# Substitutions in a minibinder against an iron-molybdenum cofactor biosynthesis domain

The target is a dinitrogenase iron-molybdenum cofactor biosynthesis domain-containing protein from Synergistota, and the sequence used may be a single domain of it.

Target sequence: MIRIAVAASGKEETSQVADRFARAPFFIIADEEGKILEAFENDAGAEQHGAASKALMTLSQKQVSVLLAPRMGPNALGFIRQANMDAFCAEGMTVREALDKYKSASLEKINK

Starting minibinder, 75 residues: DEEEEFLLKNPKAANFFFRFILQGFRDSGIEKKLEKEAKKLSKEEKVALKLFVAFRKEGNKEFMDKFFKVLDKNQ

Predicted structure:
Amino acid sequence: MIRIAVAASGKEETSQVADRFARAPFFIIADEEGKILEAFENDAGAEQHGAASKALMTLSQKQVSVLLAPRMGPNALGFIRQANMDAFCAEGMTVREALDKYKSASLEKINK
Amino acid sequence: DEEEEFLLKNPKAANFFFRFILQGFRDSGIEKKLEKEAKKLSKEEKVALKLFVAFRKEGNKEFMDKFFKVLDKNQ
Repeated sequence: MIRIAVAASGKEETSQVADRFARAPFFIIADEEGKILEAFENDAGAEQHGAASKALMTLSQKQVSVLLAPRMGPNALGFIRQANMDAFCAEGMTVREALDKYKSASLEKINK
Repeated sequence: DEEEEFLLKNPKAANFFFRFILQGFRDSGIEKKLEKEAKKLSKEEKVALKLFVAFRKEGNKEFMDKFFKVLDKNQ
């Protein structure tokens, strides 16, 4: 089963995709059909160092292989590449919209 | 710990360790596979693997906090 993480501003599917990946307040985990499996607070926001790395370790521990998130800088993209995850750009939309667009292959892959 | 200090001061070892962290939770066989190939591993890989196996088994929040700080500095 493929697990998809969405960087989110809240725990609800109607929440906006967060403005930042590493310090997003929440992550929402869904399956490839878009069914929400889990939502949790992102602890990396409190860290002064290694926020992206810590967030990715957490997502790896939750068996995530796909990430829906806003655009991010080269350091975070490098870590995503090292994690062997696929990342897609989901700016300016809700979590539900991001999941729907992922399912229809309508999101731009950002870790190329 | 002497191995922990080595890893924190050695960018190659730190990078191997981070890669194991990022992939090893999703690939339950990675540590067994690498242990079978231990003769072929560099010192950096051996230390990183040993510390990853220990971390996966027991955790180590204090070391990981230091590691993430060093990792940011190296980037």

The site on the target spans two helical stretches, one carrying S53, L56, M57, S60 and Q61, the other F79, Q82 and A83. Neighbouring loops add H49, G50, Q63 and M85. The binder meets this surface mainly through its helices 2 and 5.

All structures and binding effects described here come from computational prediction, and none from a laboratory test. Each variant makes one substitution in the current lead, the best design so far, and is compared with it.

## 1. F25Q

In binder helix 2, F25Q ranks worse than the starting design. The phenylalanine rests against target Q61, and its backbone hydrogen-bonds to target Q63. The glutamine variant cannot be placed reliably on the target, so its contacts are unknown. Loss of nonpolar surface is a plausible cause, and F25 stays.

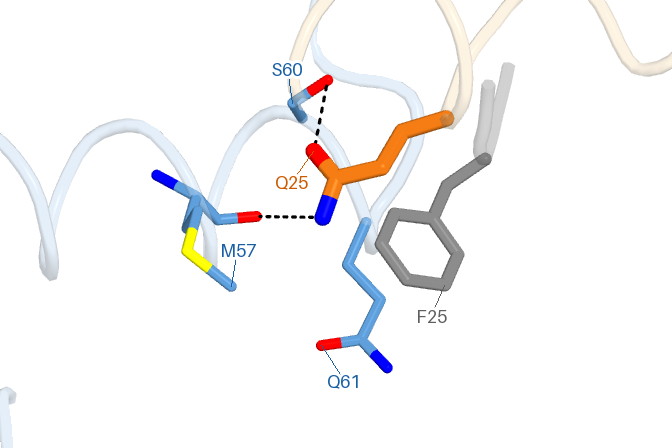
Binder substitution F25Q, with the old side chain in gray, the new one in orange, and target M57, S60 and Q61 in blue. The close-ups each come from a single predicted structure, whose polar contacts are dashed; the description keeps to bonds found in a majority of the models.

## 2. F25Y

F25Y is predicted to be harmless, ranking about level with the start. Tyrosine keeps the backbone bond to target Q63, lies against M57, S60 and Q61, and adds a hydrogen bond to Q61. Meanwhile, binder L22 loses its contacts with target L56 and S60, and binder Q23 parts from target A83. Gains and losses may cancel, and the current lead is unchanged.

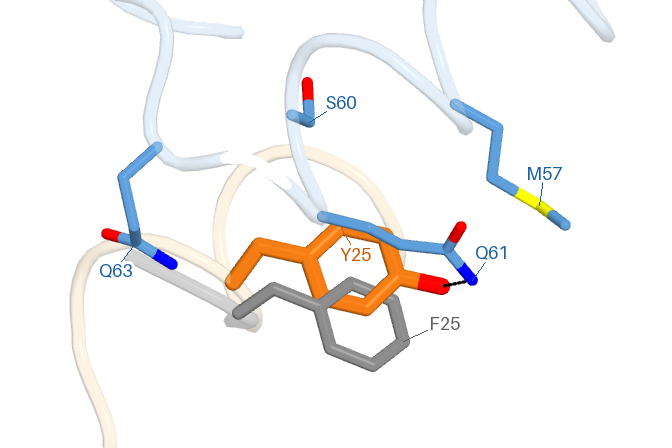
F25Y beside target M57, S60, Q61 and Q63.

## 3. F25L

With F25L, the design ranks better and becomes the current lead. Where phenylalanine leaned only on target Q61, leucine also reaches M57 and S60, and binder F18 and L22 gain contact with target M57 too. A branched aliphatic side chain may let this part of the helix settle around the greasy methionine.

The gain comes despite lost hydrogen bonds from binder positions 22, 23 and 25 to target S60, Q82 and Q63, respectively. Binder L22 also leaves target L56.

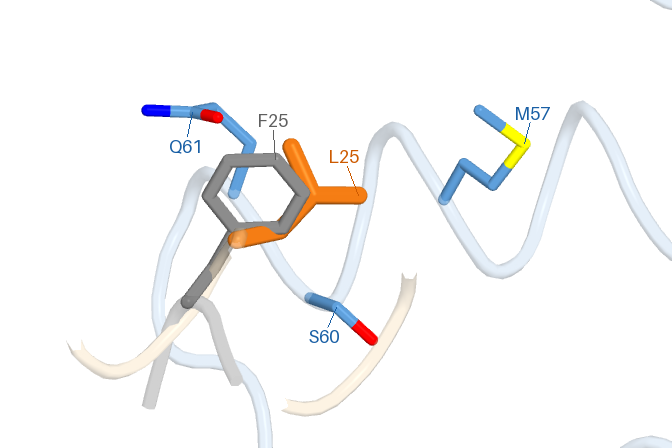
F25L with target M57, S60 and Q61.

## 4. Q23R

Q23R, also in helix 2, ranks far worse. In the current lead, binder Q23 has no steady partner, and arginine only grazes target Q82 and N84, while binder L22 regains target L56. Arginine brings length and positive charge with little to show for them, but these contacts do not explain so large a drop. Q23 is retained.

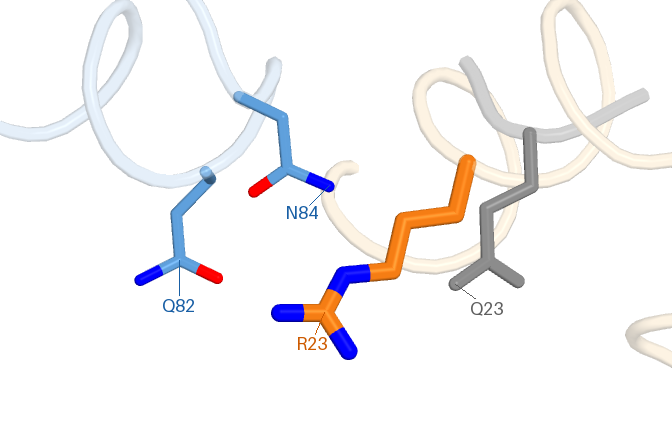
Q23R near target Q82 and N84.

## 5. R26N

R26N is predicted to be very harmful. From helix 2, binder R26 lies along target S60 and hydrogen-bonds to the backbone of target V64 and A83. Arginine suits such a job because its long chain ends in a group that can donate to separate carbonyl oxygens. Asparagine is probably too short to do the same. The variant has no dependable binding arrangement and is dropped.

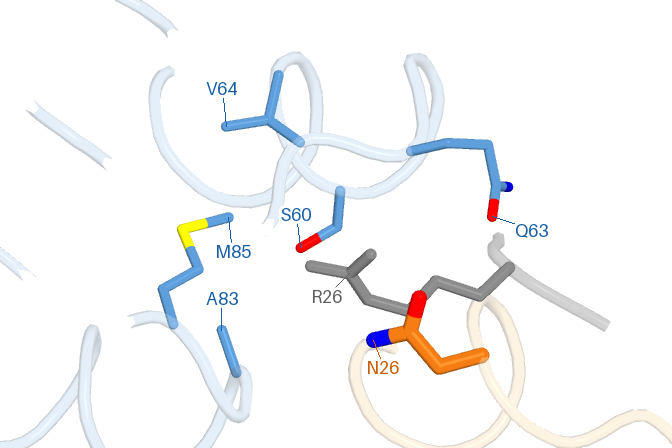
R26N among target S60, Q63, V64, A83 and M85.

## 6. R26P

Proline at the same position, R26P, ranks far worse, and R26 stays. How this variant would sit on the target is uncertain. Proline has no donor to replace arginine's bonds to the backbone of target V64 and A83, and it tends to distort helices, which could add to the damage.

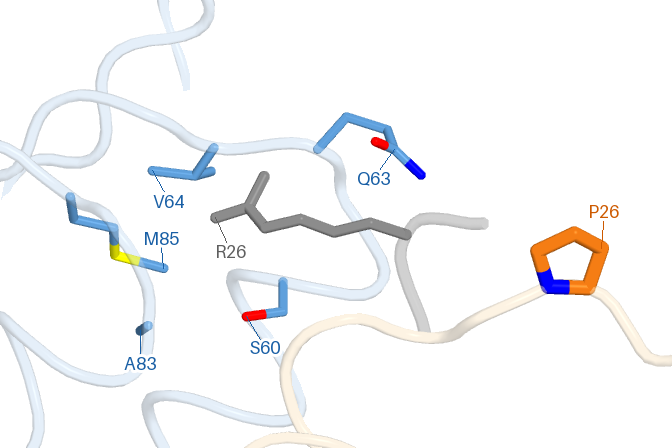
R26P laid onto the earlier design's pose, with target S60, Q63, V64, A83 and M85.

## 7. R26H

The R26H variant ranks far worse than the current lead and is discarded. Histidine can donate hydrogen bonds, but it is shorter than arginine and mostly uncharged at neutral pH. No trustworthy complex emerges, which suggests that bridging target V64 and A83 takes more than a polar side chain.

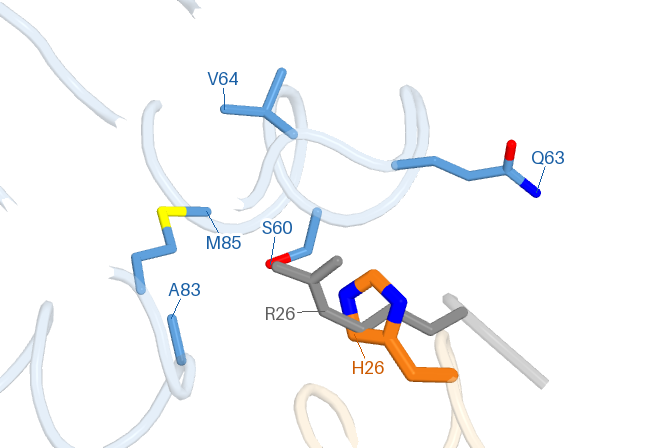
R26H alongside target S60, Q63, V64, A83 and M85.

## 8. D72M

In binder helix 5, D72M is predicted to be strongly harmful. The aspartate touches target H49 and hydrogen-bonds to the backbone of target G50, and a carboxylate is a good partner for a loop's exposed amide. Methionine offers no comparable acceptor, which may be why the variant has no well-defined placement. D72 stays.

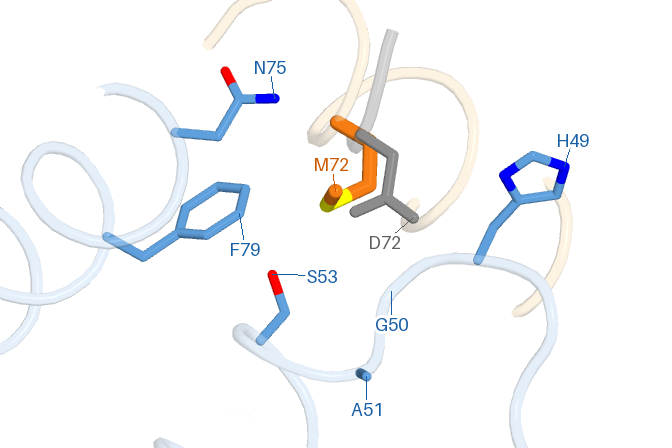
D72M with target H49, G50, A51, S53, N75 and F79.

## 9. F18T

F18T, in helix 2, ranks far worse. The ring of binder F18 touches target S53, M57 and F79, linking both helical stretches of the site. Threonine is small and partly polar, so it probably cannot cover that surface, although the variant's structure is too uncertain to confirm this. The current lead keeps F18.

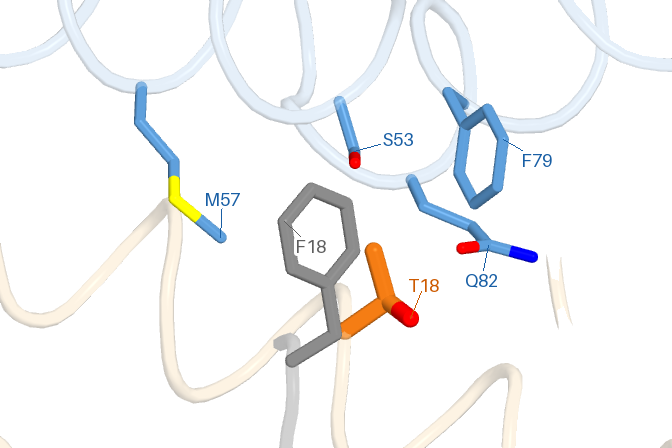
F18T facing target S53, M57, F79 and Q82.

## 10. L25K

Substituting lysine at binder position 25, L25K, is predicted to be very harmful. Leucine sits against target M57, S60 and Q61, whereas the lysine variant yields no reliable complex. Partly burying a charge there would probably be costly. Together with the glutamine, tyrosine and phenylalanine results, this points to a preference for a largely hydrophobic side chain. L25 remains.

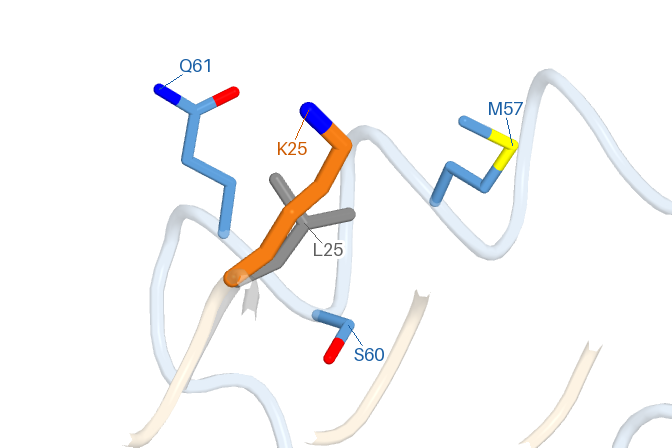
L25K next to target M57, S60 and Q61.

## 11. D72V

D72V ranks far worse and is not carried forward. Valine's side chain cannot reproduce the aspartate's hydrogen bond to target G50, and its branching suits helices poorly. The new contacts cannot be established, but since methionine also fares badly, the missing carboxylate is the simpler explanation.

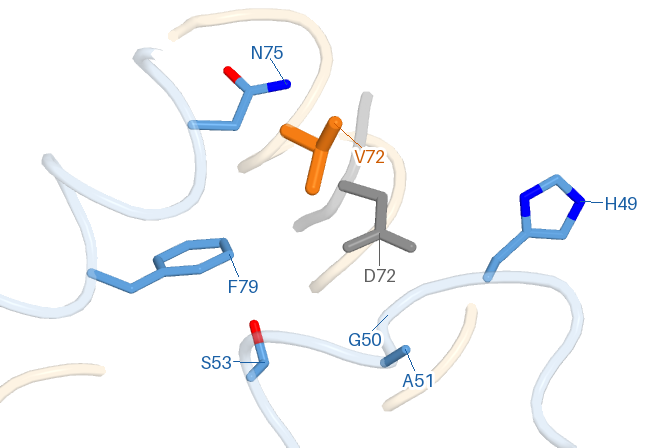
D72V shown with target H49, G50, A51, S53, N75 and F79.

## 12. K39G

In binder helix 3, K39G leaves the ranking about unchanged. Neither lysine nor glycine makes steady contact with the target, which probably explains why the substitution appears harmless. Glycine can destabilize a helix, but no clear penalty shows here. The current lead retains K39.

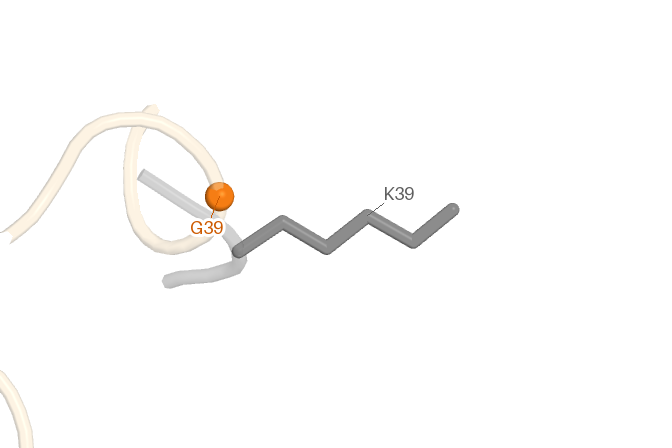
K39G, with no target residue close enough to be drawn.

## 13. N15M

N15M, in helix 2, is predicted to be helpful and joins F25L in the current lead. Asparagine only brushes target Q82, while methionine settles against both F79 and Q82. Binder L22 also recovers its contact with target L56. Methionine's flexible, sulfur-containing chain pairs well with aromatic rings, so it plausibly extends the hydrophobic patch beside binder F18, one helical turn away.

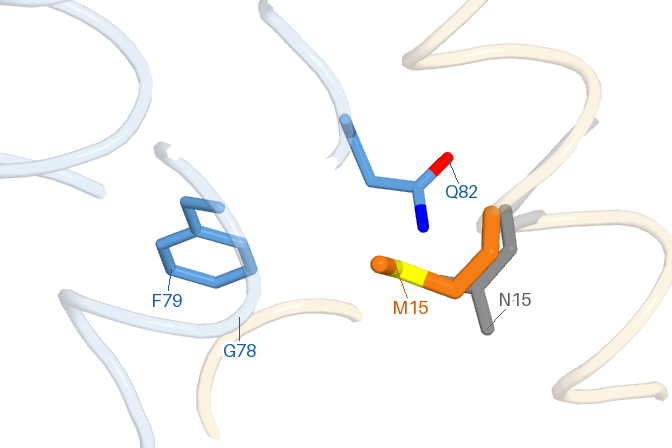
N15M beside target G78, F79 and Q82.

## 14. R26L

With R26L, the design ranks far worse. In the current lead, R26 touches target S60, bonds through its own backbone to target Q63, and bonds to the backbone of target V64 and A83. Leucine has no side-chain donors, and its variant cannot be positioned with confidence. All the replacements tried here lack arginine's reach and guanidinium group, the likely common cause. R26 is kept.

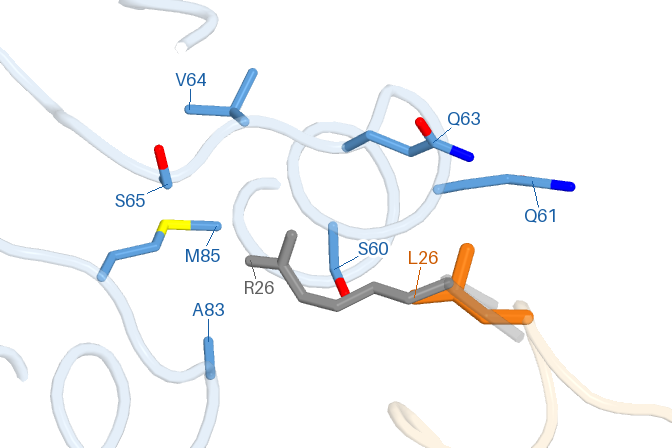
R26L among target S60, Q61, Q63, V64, S65, A83 and M85.

## 15. R19N

R19N, in helix 2, ranks worse and is set aside. Binder R19 leans on target Q82, and asparagine exchanges that contact for a hydrogen bond to the Q82 backbone. A new bond need not be a net gain, because its partners must give up water. Arginine's packing or its greater helix-forming tendency may be worth more.

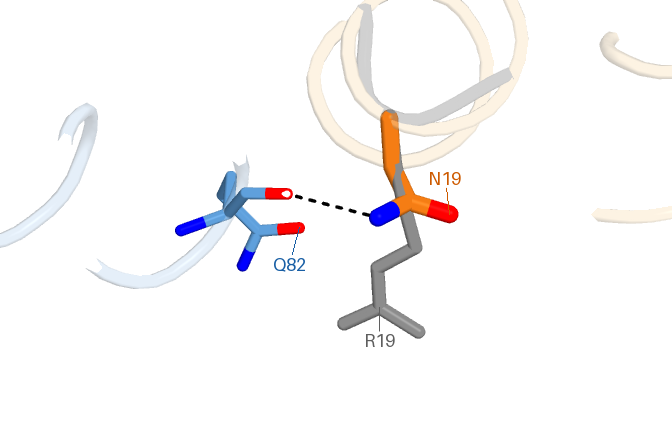
R19N with target Q82.

## 16. L22T

L22T ranks better and is carried into the current lead. Leucine, in helix 2, contacts target L56, M57, Q82 and A83. The smaller threonine touches target S60 and A83, and its backbone hydrogen-bonds to S60.

The neighbours change too. Binder F18 gains target L56, and binder Q23 gains contact with target A83 and a hydrogen bond to the Q82 backbone. Binder L25 loses target M57 and S60, and binder R26 loses its backbone bond to target Q63. Less bulk at position 22 may allow the whole helix to sit more favorably.

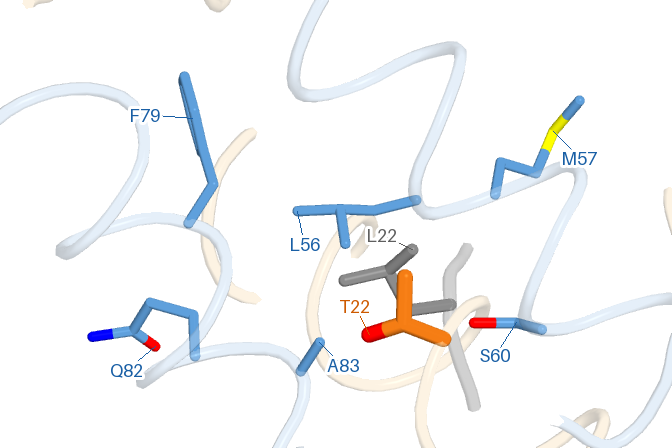
L22T surrounded by target L56, M57, S60, F79, Q82 and A83.

## 17. Q23R

Q23R, now made alongside binder T22, is predicted to be harmful. Glutamine bonds to the backbone of target Q82 and touches A83 and N84. Arginine keeps all of this and adds a bond to the backbone of target R81, so the contacts do not explain the decline. The cost of ordering a long, charged side chain is one possibility that fits both Q23R variants. Q23 stays.

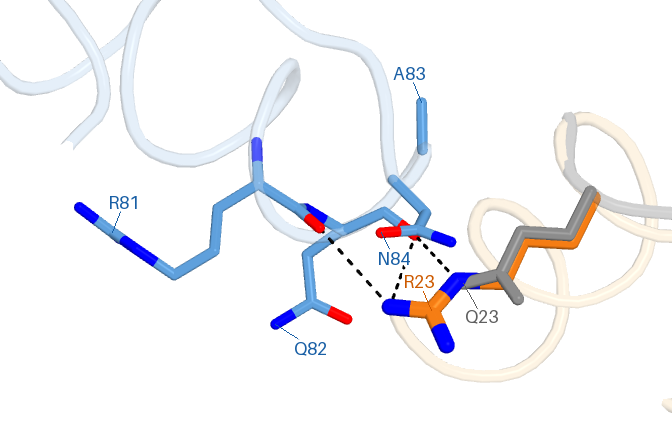
Q23R alongside target R81, Q82, A83 and N84.

## The final design

The best design is variant 16, which combines N15M, L22T and F25L. It ranks far better than the start, and its interface is predicted with confidence.

Final sequence: DEEEEFLLKNPKAAMFFFRFITQGLRDSGIEKKLEKEAKKLSKEEKVALKLFVAFRKEGNKEFMDKFFKVLDKNQ

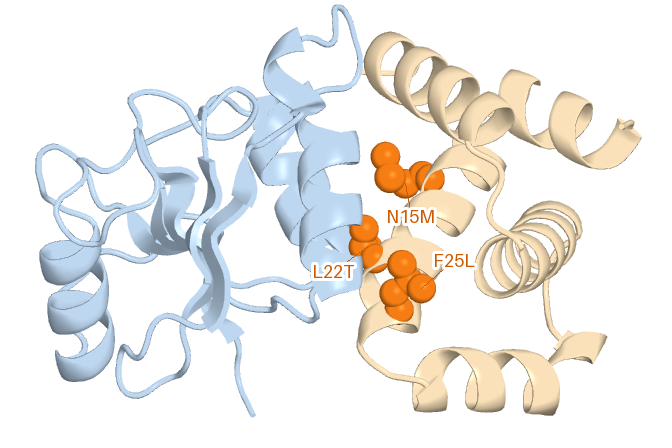
The whole final complex, with the target in pale blue, the binder in pale orange, and the side chains that differ from the start as orange spheres.

## What this target wants from a binder

The predictions favor a helix 2 that combines hydrophobic packing with hydrogen bonds to the target's backbone. Methionine at binder position 15 and a large aromatic ring at 18 cover target F79 and Q82, with the ring also reaching S53 and L56. Threonine is preferred to the bulkier leucine at binder position 22, opposite target S60 and A83. At binder position 25, beside target Q61, leucine ranks best of the residues tried, followed by the aromatics.

Among polar side chains, the predictions favor binder R26 and Q23, which bond to the backbone of target A83 and Q82, respectively, and binder D72, beside target G50. Binder I21, F68, K69, L71 and Q75 complete the modelled interface, but their preferences are untested.

The substitutions to avoid, by these predictions, are those that replace R26, make position 72 hydrophobic or trade the ring at 18 for a small polar group. Glutamine or lysine at 25, arginine at 23 and asparagine at 19 are also disfavored. An added hydrogen bond alone is a poor guide to improvement, so each substitution should be read together with what its neighbours gain and lose.